The target is the transcriptional activatory protein AadR from Enterobacteriaceae, possibly just one domain of it: MFKVAEKDPSVAAAVIKFLCRDNGFIVEKLRRYANKHAEARIAAFLVEFYEMHLRIGRPETTLHLPFSREEIASYLDLKIETVSRSFKSLEQQNLITLHRVRTVTLNSYLGLKGFS

The starting binder is an antibody Fv: VH: QVQLQQSDAELVKPGASVKISCKASGYTFTYHYMHWAKQKPEQGLEWIGYIFPKNGDTKYNEKFKGKATLTADKSSSTAYMQLNSLTSEDSAVYFCKRFGGNHWGQGTTLTVSS VL: DIQMTQSPASLSVSVGETVTITCRASENLGYSLAWYQQKQGKSPQLLVYAISKLADGVPSRFSGSGSGTQYSLKINSLQSEDFGSYYCQHELRLEWTFGGGTRLEIK

H: and L: mark the binder's heavy and light chains, each numbered sequentially, and residues without a prefix belong to the target. All structures and binding effects here are computed, and would need experiments to confirm them.

The site has two main patches. The heavy chain covers the loop around Pro59, with H:Tyr33 and H:Phe52 against the proline and H:Tyr31 and H:Lys54 hydrogen-bonding to nearby Glu6. The light chain lies across Asn94, Leu95 and the stretch from Asn107 into the C-terminal helix, where H:Phe99 also meets Tyr109. Each variant is built on the running best, initially the starting design, and compared with it.

With H:G101F/L:K53Q, predicted association with the target deteriorates sharply. H:Gly101 only grazes Leu110 and L:Lys53 rests on Gly114, while the variant cannot be placed reliably. A phenyl ring may not fit where the glycine sits, but either replacement could be responsible.

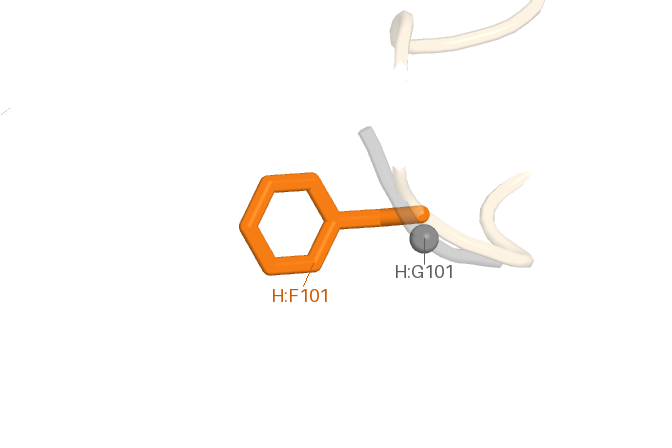
H:G101F, with no target residue near enough to draw; close-ups show old side chains in gray, new ones in orange and target residues in blue. These views use one predicted model apiece and draw its polar contacts as dashes; only those that persist from model to model count as bonds in the text.

If H:Y31S/L:G30H is engineered into this binder, the target is expected to find it a much looser partner. H:Tyr31 hydrogen-bonds to Glu6 and lies against Ile56 and Gly57, and L:Gly30 brushes Gln93 and Asn94. No dependable binding mode emerges afterward. Perhaps this design relies on the tyrosine's reach, though the histidine's effect can't be separated out.

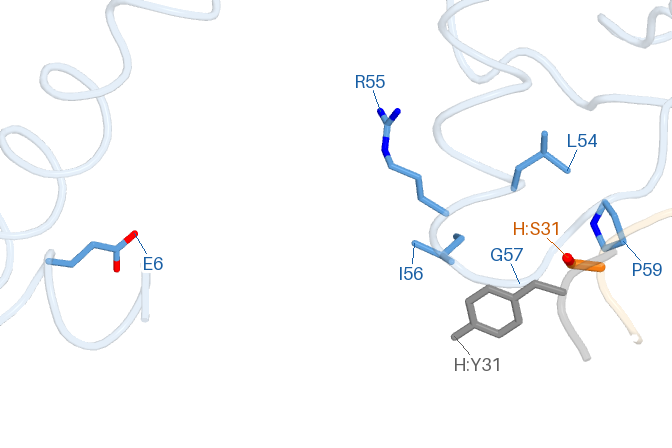
H:Y31S beside Glu6, Ile56 and Gly57.

For the H:F52N variant, we'd expect stronger binding than the running best's. In CDR-H2, a ring resting on Pro59 gives way to a small amide that hydrogen-bonds to Glu60. The neighbors join in: H:Tyr33 now contacts Glu60, and H:Lys54 forms a salt bridge with it. A polar side chain plausibly suits this carboxylate better than a phenyl ring, which offers it no hydrogen bond. This variant becomes the running best.

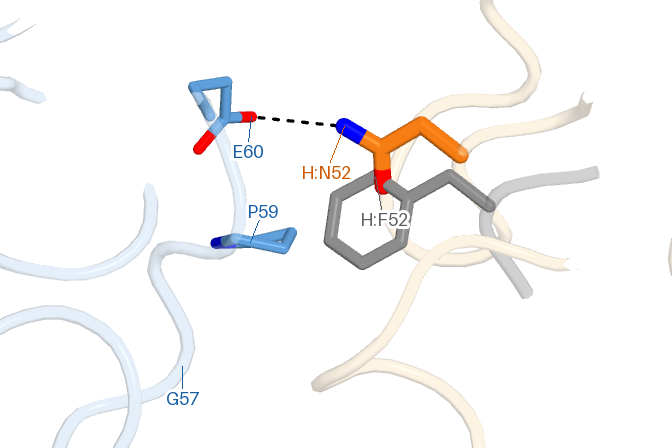
H:F52N with Gly57, Pro59 and Glu60.

H:N52V/H:F99H, when placed in the running best, shifts predicted binding very unfavorably. Valine cannot make the asparagine's hydrogen bond to Glu60, and histidine is smaller and more polar than the phenylalanine lying against Tyr50 and Tyr109. Either loss could matter, and there is no trustworthy complex to inspect.

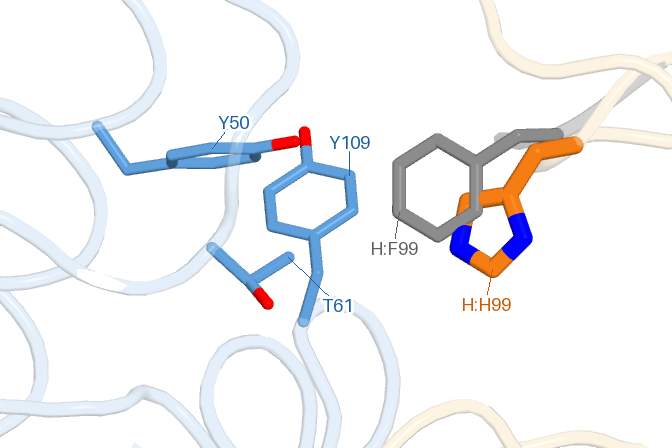
H:F99H overlaid on the earlier pose, near Tyr50, Thr61 and Tyr109.

The H:Y33N/L:R93K variant shows greatly reduced binding in the model. H:Tyr33 covers Pro59 and Glu60, while L:Arg93 in CDR-L3 hydrogen-bonds to Asn94 and pairs backbone to backbone with Asn107. The new contacts are uncertain, but asparagine offers less surface than tyrosine, and lysine lacks arginine's flat array of hydrogen-bond donors.

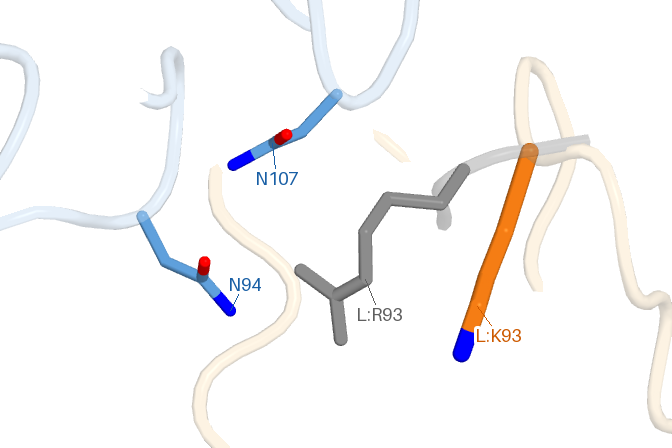
L:R93K overlaid on the earlier pose, near Asn94 and Asn107.

The modelled interface for L:Y31P is likely far worse than the running best's. This CDR-L1 tyrosine sits against Leu95, Gly111 and Phe115, a nonpolar patch well suited to a ring. Proline removes that ring and restricts the backbone, either of which could explain why the variant finds no convincing placement.

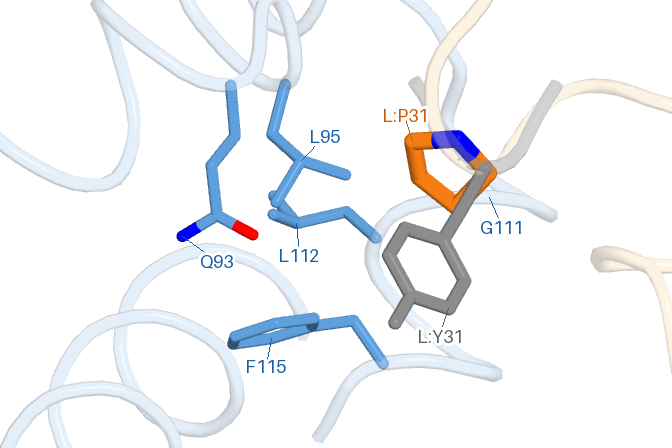
L:Y31P overlaid on the earlier pose, facing Leu95, Gly111 and Phe115.

With H:Y33F/H:F99Y, computed association seems to deteriorate. One hydroxyl is removed and another added. H:Phe33 has no steady contact where the tyrosine held Pro59 and Glu60. H:Tyr99 keeps Tyr109, hydrogen-bonds to its backbone and trades Tyr50 for Thr61, while L:Asn28 loses its backbone hydrogen bond to Asn94. The losses apparently outweigh the new bond.

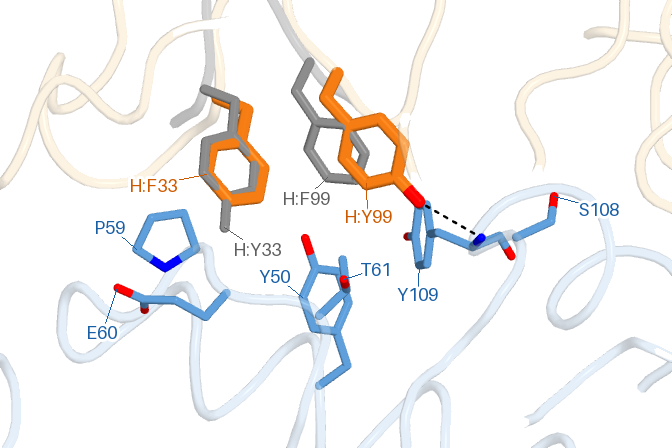
H:Y33F/H:F99Y among Tyr50, Pro59, Glu60, Thr61 and Tyr109.

If H:Y33R/L:Y31K goes into the binder, we'd predict a far looser partner for the target. The rings covering Pro59 and Glu60 on one side and Leu95, Gly111 and Phe115 on the other both become flexible cations, and the docking turns unreliable. Lysine looks a poor match for the nonpolar patch, and any attraction between arginine and Glu60 seems insufficient.

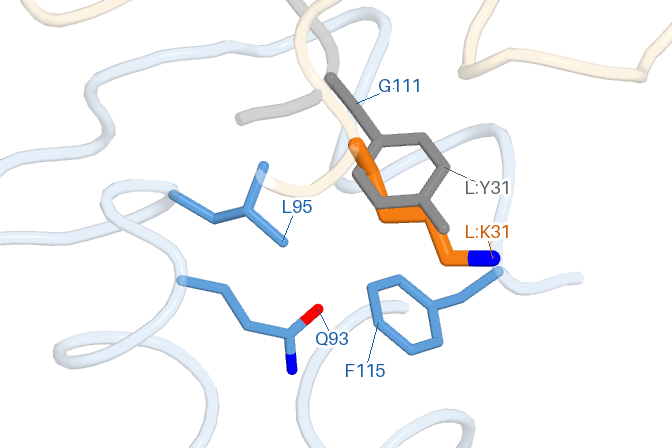
L:Y31K with Gln93, Leu95, Gly111 and Phe115.

For H:Y31L/L:E91D, we'd expect binding to be much weaker than the running best's. At this stage H:Tyr31 lies along Arg55, Ile56 and Gly57, and L:Glu91 hydrogen-bonds to Ser108. Aspartate may be too short for that bond, and branched leucine may fit the loop poorly, but without a credible pose both are guesses.

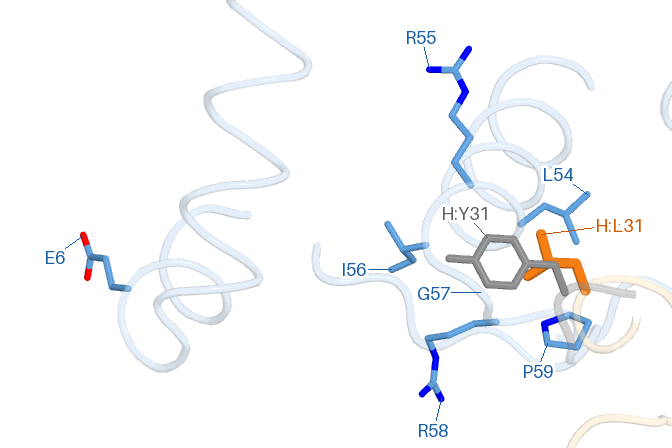
H:Y31L alongside Arg55, Ile56 and Gly57.

Placed in the running best, H:Y33D shifts modelled binding strongly for the worse. This isolates H:Tyr33, and the binder no longer settles into a clear position. Aspartate probably costs twice, by removing the ring from Pro59 and by putting a negative charge beside Glu60.

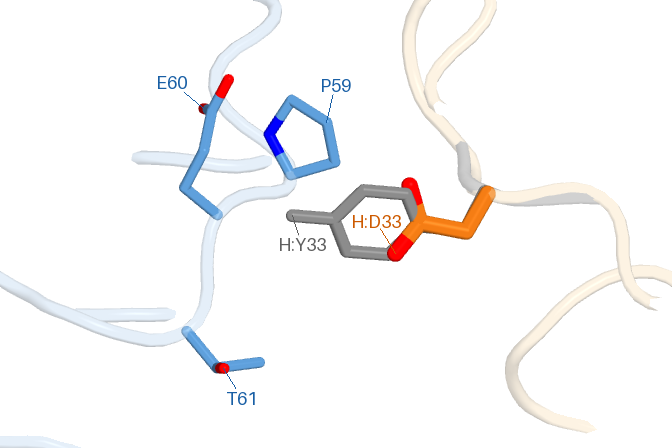
H:Y33D overlaid on the earlier pose, near Pro59, Glu60 and Thr61.

The H:Y31S/L:G30H variant, now built on H:F52N, shows improved predicted binding. H:Ser31 sits against Leu54 and Gly57, where the tyrosine lay along Arg55 to Gly57, and L:His30 makes real contact with Gln93, which glycine only skimmed. H:Lys54 gains Pro59, H:Phe99 gains Thr61, and L:Ser32 takes over from L:Glu91 in hydrogen-bonding to Ser108. L:Asn28 loses its bond to Asn94, and L:Leu94 leaves Thr61.

The same pair fares badly in the starting design, so its effect depends on H:F52N. Possibly the Glu60 contacts anchor the heavy chain well enough to make H:Tyr31 dispensable. Both replacements are carried forward, and neither can be credited alone.

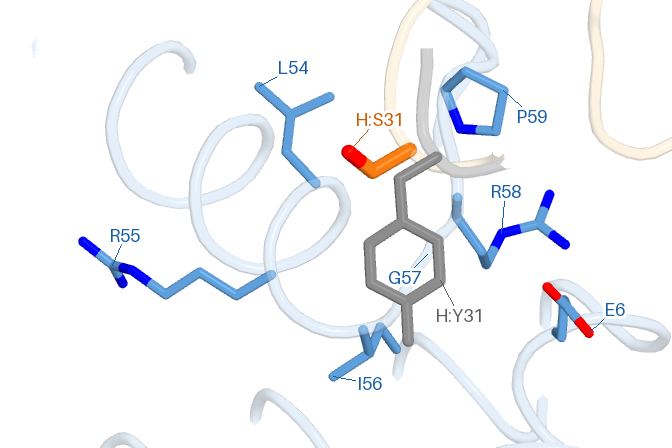
H:Y31S beside the stretch from Leu54 to Pro59.

The computed interface for L:H30L/L:Y31W is likely much poorer than the running best's. L:His30 contacts Gln93 and L:Tyr31 contacts Leu95 and Phe115, whereas the variant has no well-defined pose. Leucine may suit the polar glutamine less well, or tryptophan may be too bulky for the tyrosine's place.

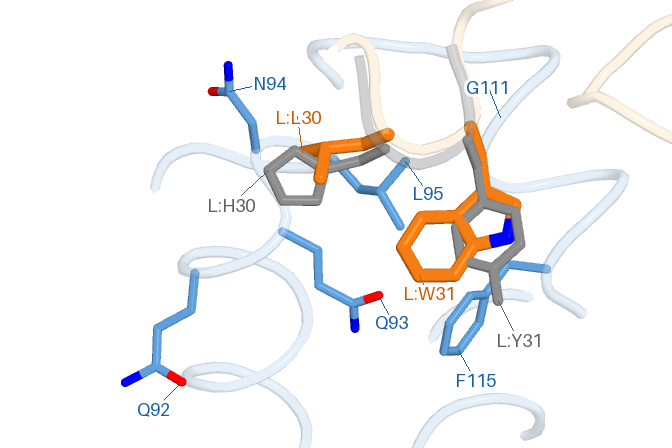
L:H30L/L:Y31W overlaid on the earlier pose, near Gln93, Leu95 and Phe115.

With H:H32R, predicted association seems to weaken. Arginine touches Leu54 as the CDR-H1 histidine does, but H:Ser31 loses Leu54 and H:Phe99 loses Thr61, which L:Leu94 picks up. The longer, charged side chain may nudge the heavy chain out of position, since its own contact doesn't explain the drop.

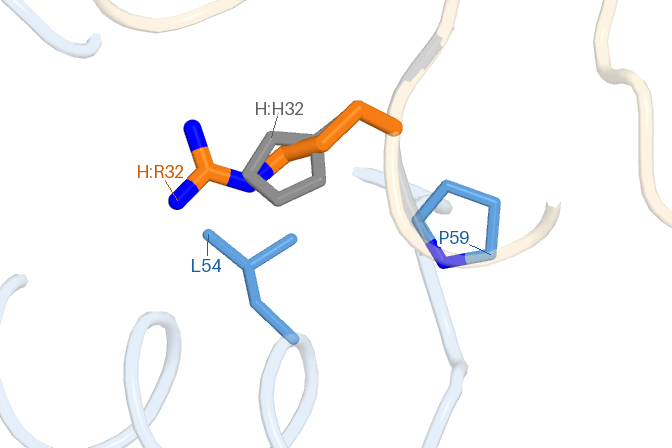
H:H32R with Leu54 and Pro59.

If H:S31R/L:E91L is engineered in, the target is predicted to find the binder far looser. H:Ser31 fits against Leu54 and Gly57, and L:Glu91 now only brushes Asn107 and Ser108. The variant's placement is unresolved. Arginine could be repelled by Arg55 and Arg58, while leucine brings a nonpolar group to a polar spot.

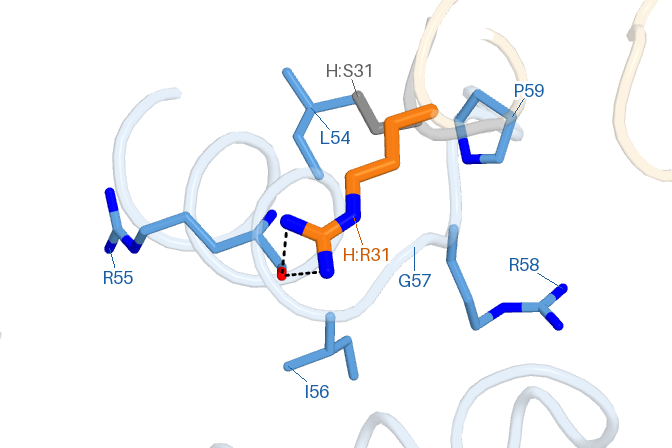
H:S31R near Leu54, Arg55, Gly57 and Arg58.

For H:Y33W/H:G100M, we'd expect far weaker binding than the running best's. Both replacements add bulk, one where tyrosine meets Pro59 and Glu60, the other where a CDR-H3 glycine just reaches Tyr109. Crowding is plausible, though the modelled complex is too uncertain to show it.

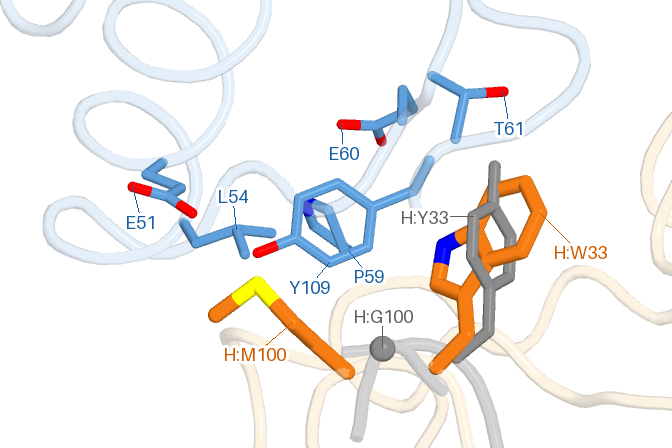
H:Y33W/H:G100M with Pro59, Glu60 and Tyr109.

H:G100D, when placed in the running best, leaves predicted binding about where it was. Aspartate makes fuller contact with Tyr109 than glycine does, L:Leu46 reaches Leu110 and L:Leu94 regains Thr61. H:Ser31 swaps packing against Leu54 for a hydrogen bond to its backbone, and L:Leu92 loses Asn94. The cost of partly burying a charge may cancel the gains. The replacement is not kept.

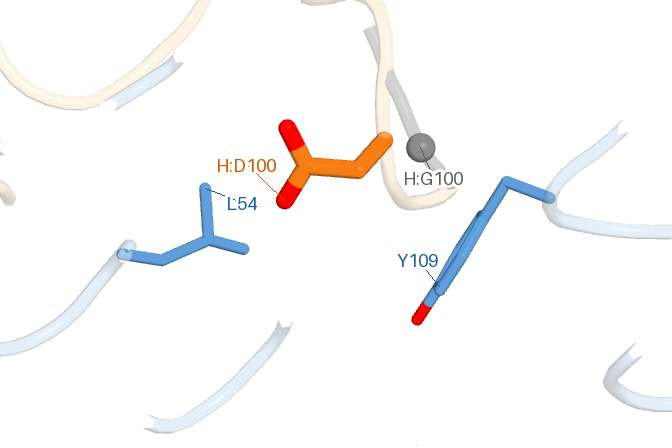
H:G100D with Leu54 and Tyr109.

The H:Y33W variant shows sharply reduced computed binding. Tryptophan alone is enough to lose a reliable pose, so the earlier result with H:G100M need not involve the methionine. Being aromatic is evidently not sufficient here, and the space by Pro59 and Glu60 probably favors tyrosine's size and hydroxyl.

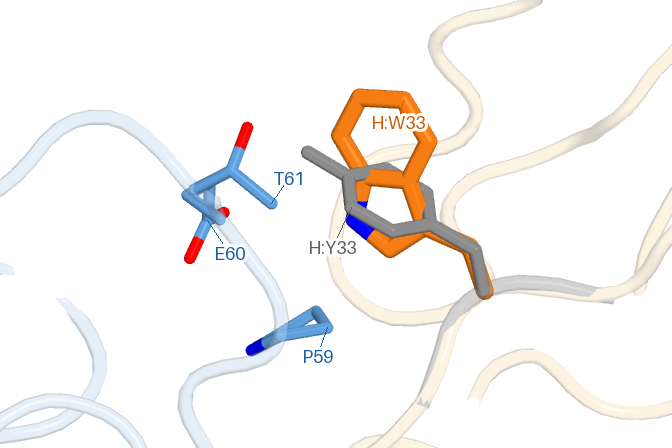
H:Y33W overlaid on the earlier pose, near Pro59, Glu60 and Thr61.

The predicted interface for H:K54M is likely far worse than the running best's. H:Lys54 forms the salt bridge with Glu60, hydrogen-bonds to the Glu6 backbone and rests against Glu6 and Pro59. Methionine has similar length but no charge or side-chain donor, and yields no dependable complex. The lysine's polar contacts appear to be worth more than relief from repulsion by nearby Arg58.

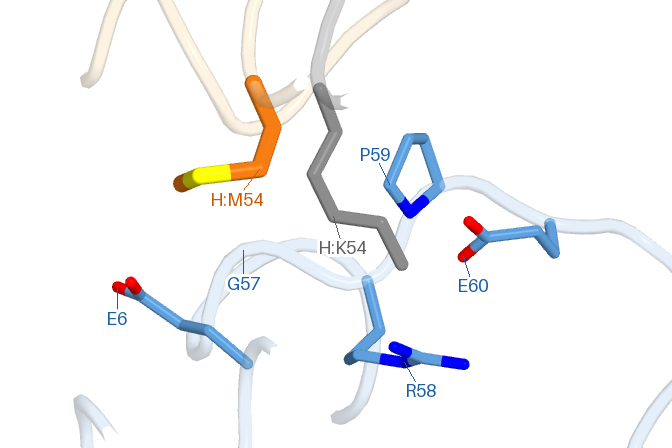
H:K54M among Glu6, Arg58, Pro59 and Glu60.

The best design overall carries H:Y31S/H:F52N/L:G30H and is predicted to bind far better than the start: VH: QVQLQQSDAELVKPGASVKISCKASGYTFTSHYMHWAKQKPEQGLEWIGYINPKNGDTKYNEKFKGKATLTADKSSSTAYMQLNSLTSEDSAVYFCKRFGGNHWGQGTTLTVSS VL: DIQMTQSPASLSVSVGETVTITCRASENLHYSLAWYQQKQGKSPQLLVYAISKLADGVPSRFSGSGSGTQYSLKINSLQSEDFGSYYCQHELRLEWTFGGGTRLEIK

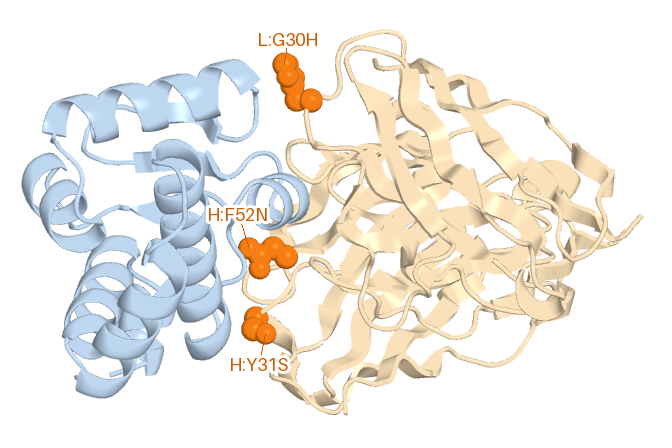
The final complex, with the target in pale blue, the binder in pale orange and side chains that differ from the start as orange spheres.

Against this target, the predictions favor a closely fitted, polar grip on Pro59 and Glu60: H:Tyr33 for packing, H:Asn52 for a hydrogen bond and H:Lys54 for a salt bridge. On the other patch, they favor L:Tyr31 against Leu95 and Phe115. Single replacements support all four choices.

Evidence for the rest comes mostly from pairs. It points to keeping the ring of H:Phe99 against Tyr50, Thr61 and Tyr109, and the hydrogen bonds of L:Arg93 to Asn94 and Asn107. Small H:Ser31 together with polar L:His30 is favored only once H:Asn52 is present, so a rejected pair can deserve another try after the interface changes.

The predictions disfavor aspartate or tryptophan in place of H:Tyr33, uncharged methionine in place of H:Lys54, proline in place of L:Tyr31 and arginine in place of H:His32. Extra contacts alone, as with H:G100D, need not improve predicted binding, and the best-supported gain comes from giving Glu60 polar partners while keeping H:Tyr33 beside it.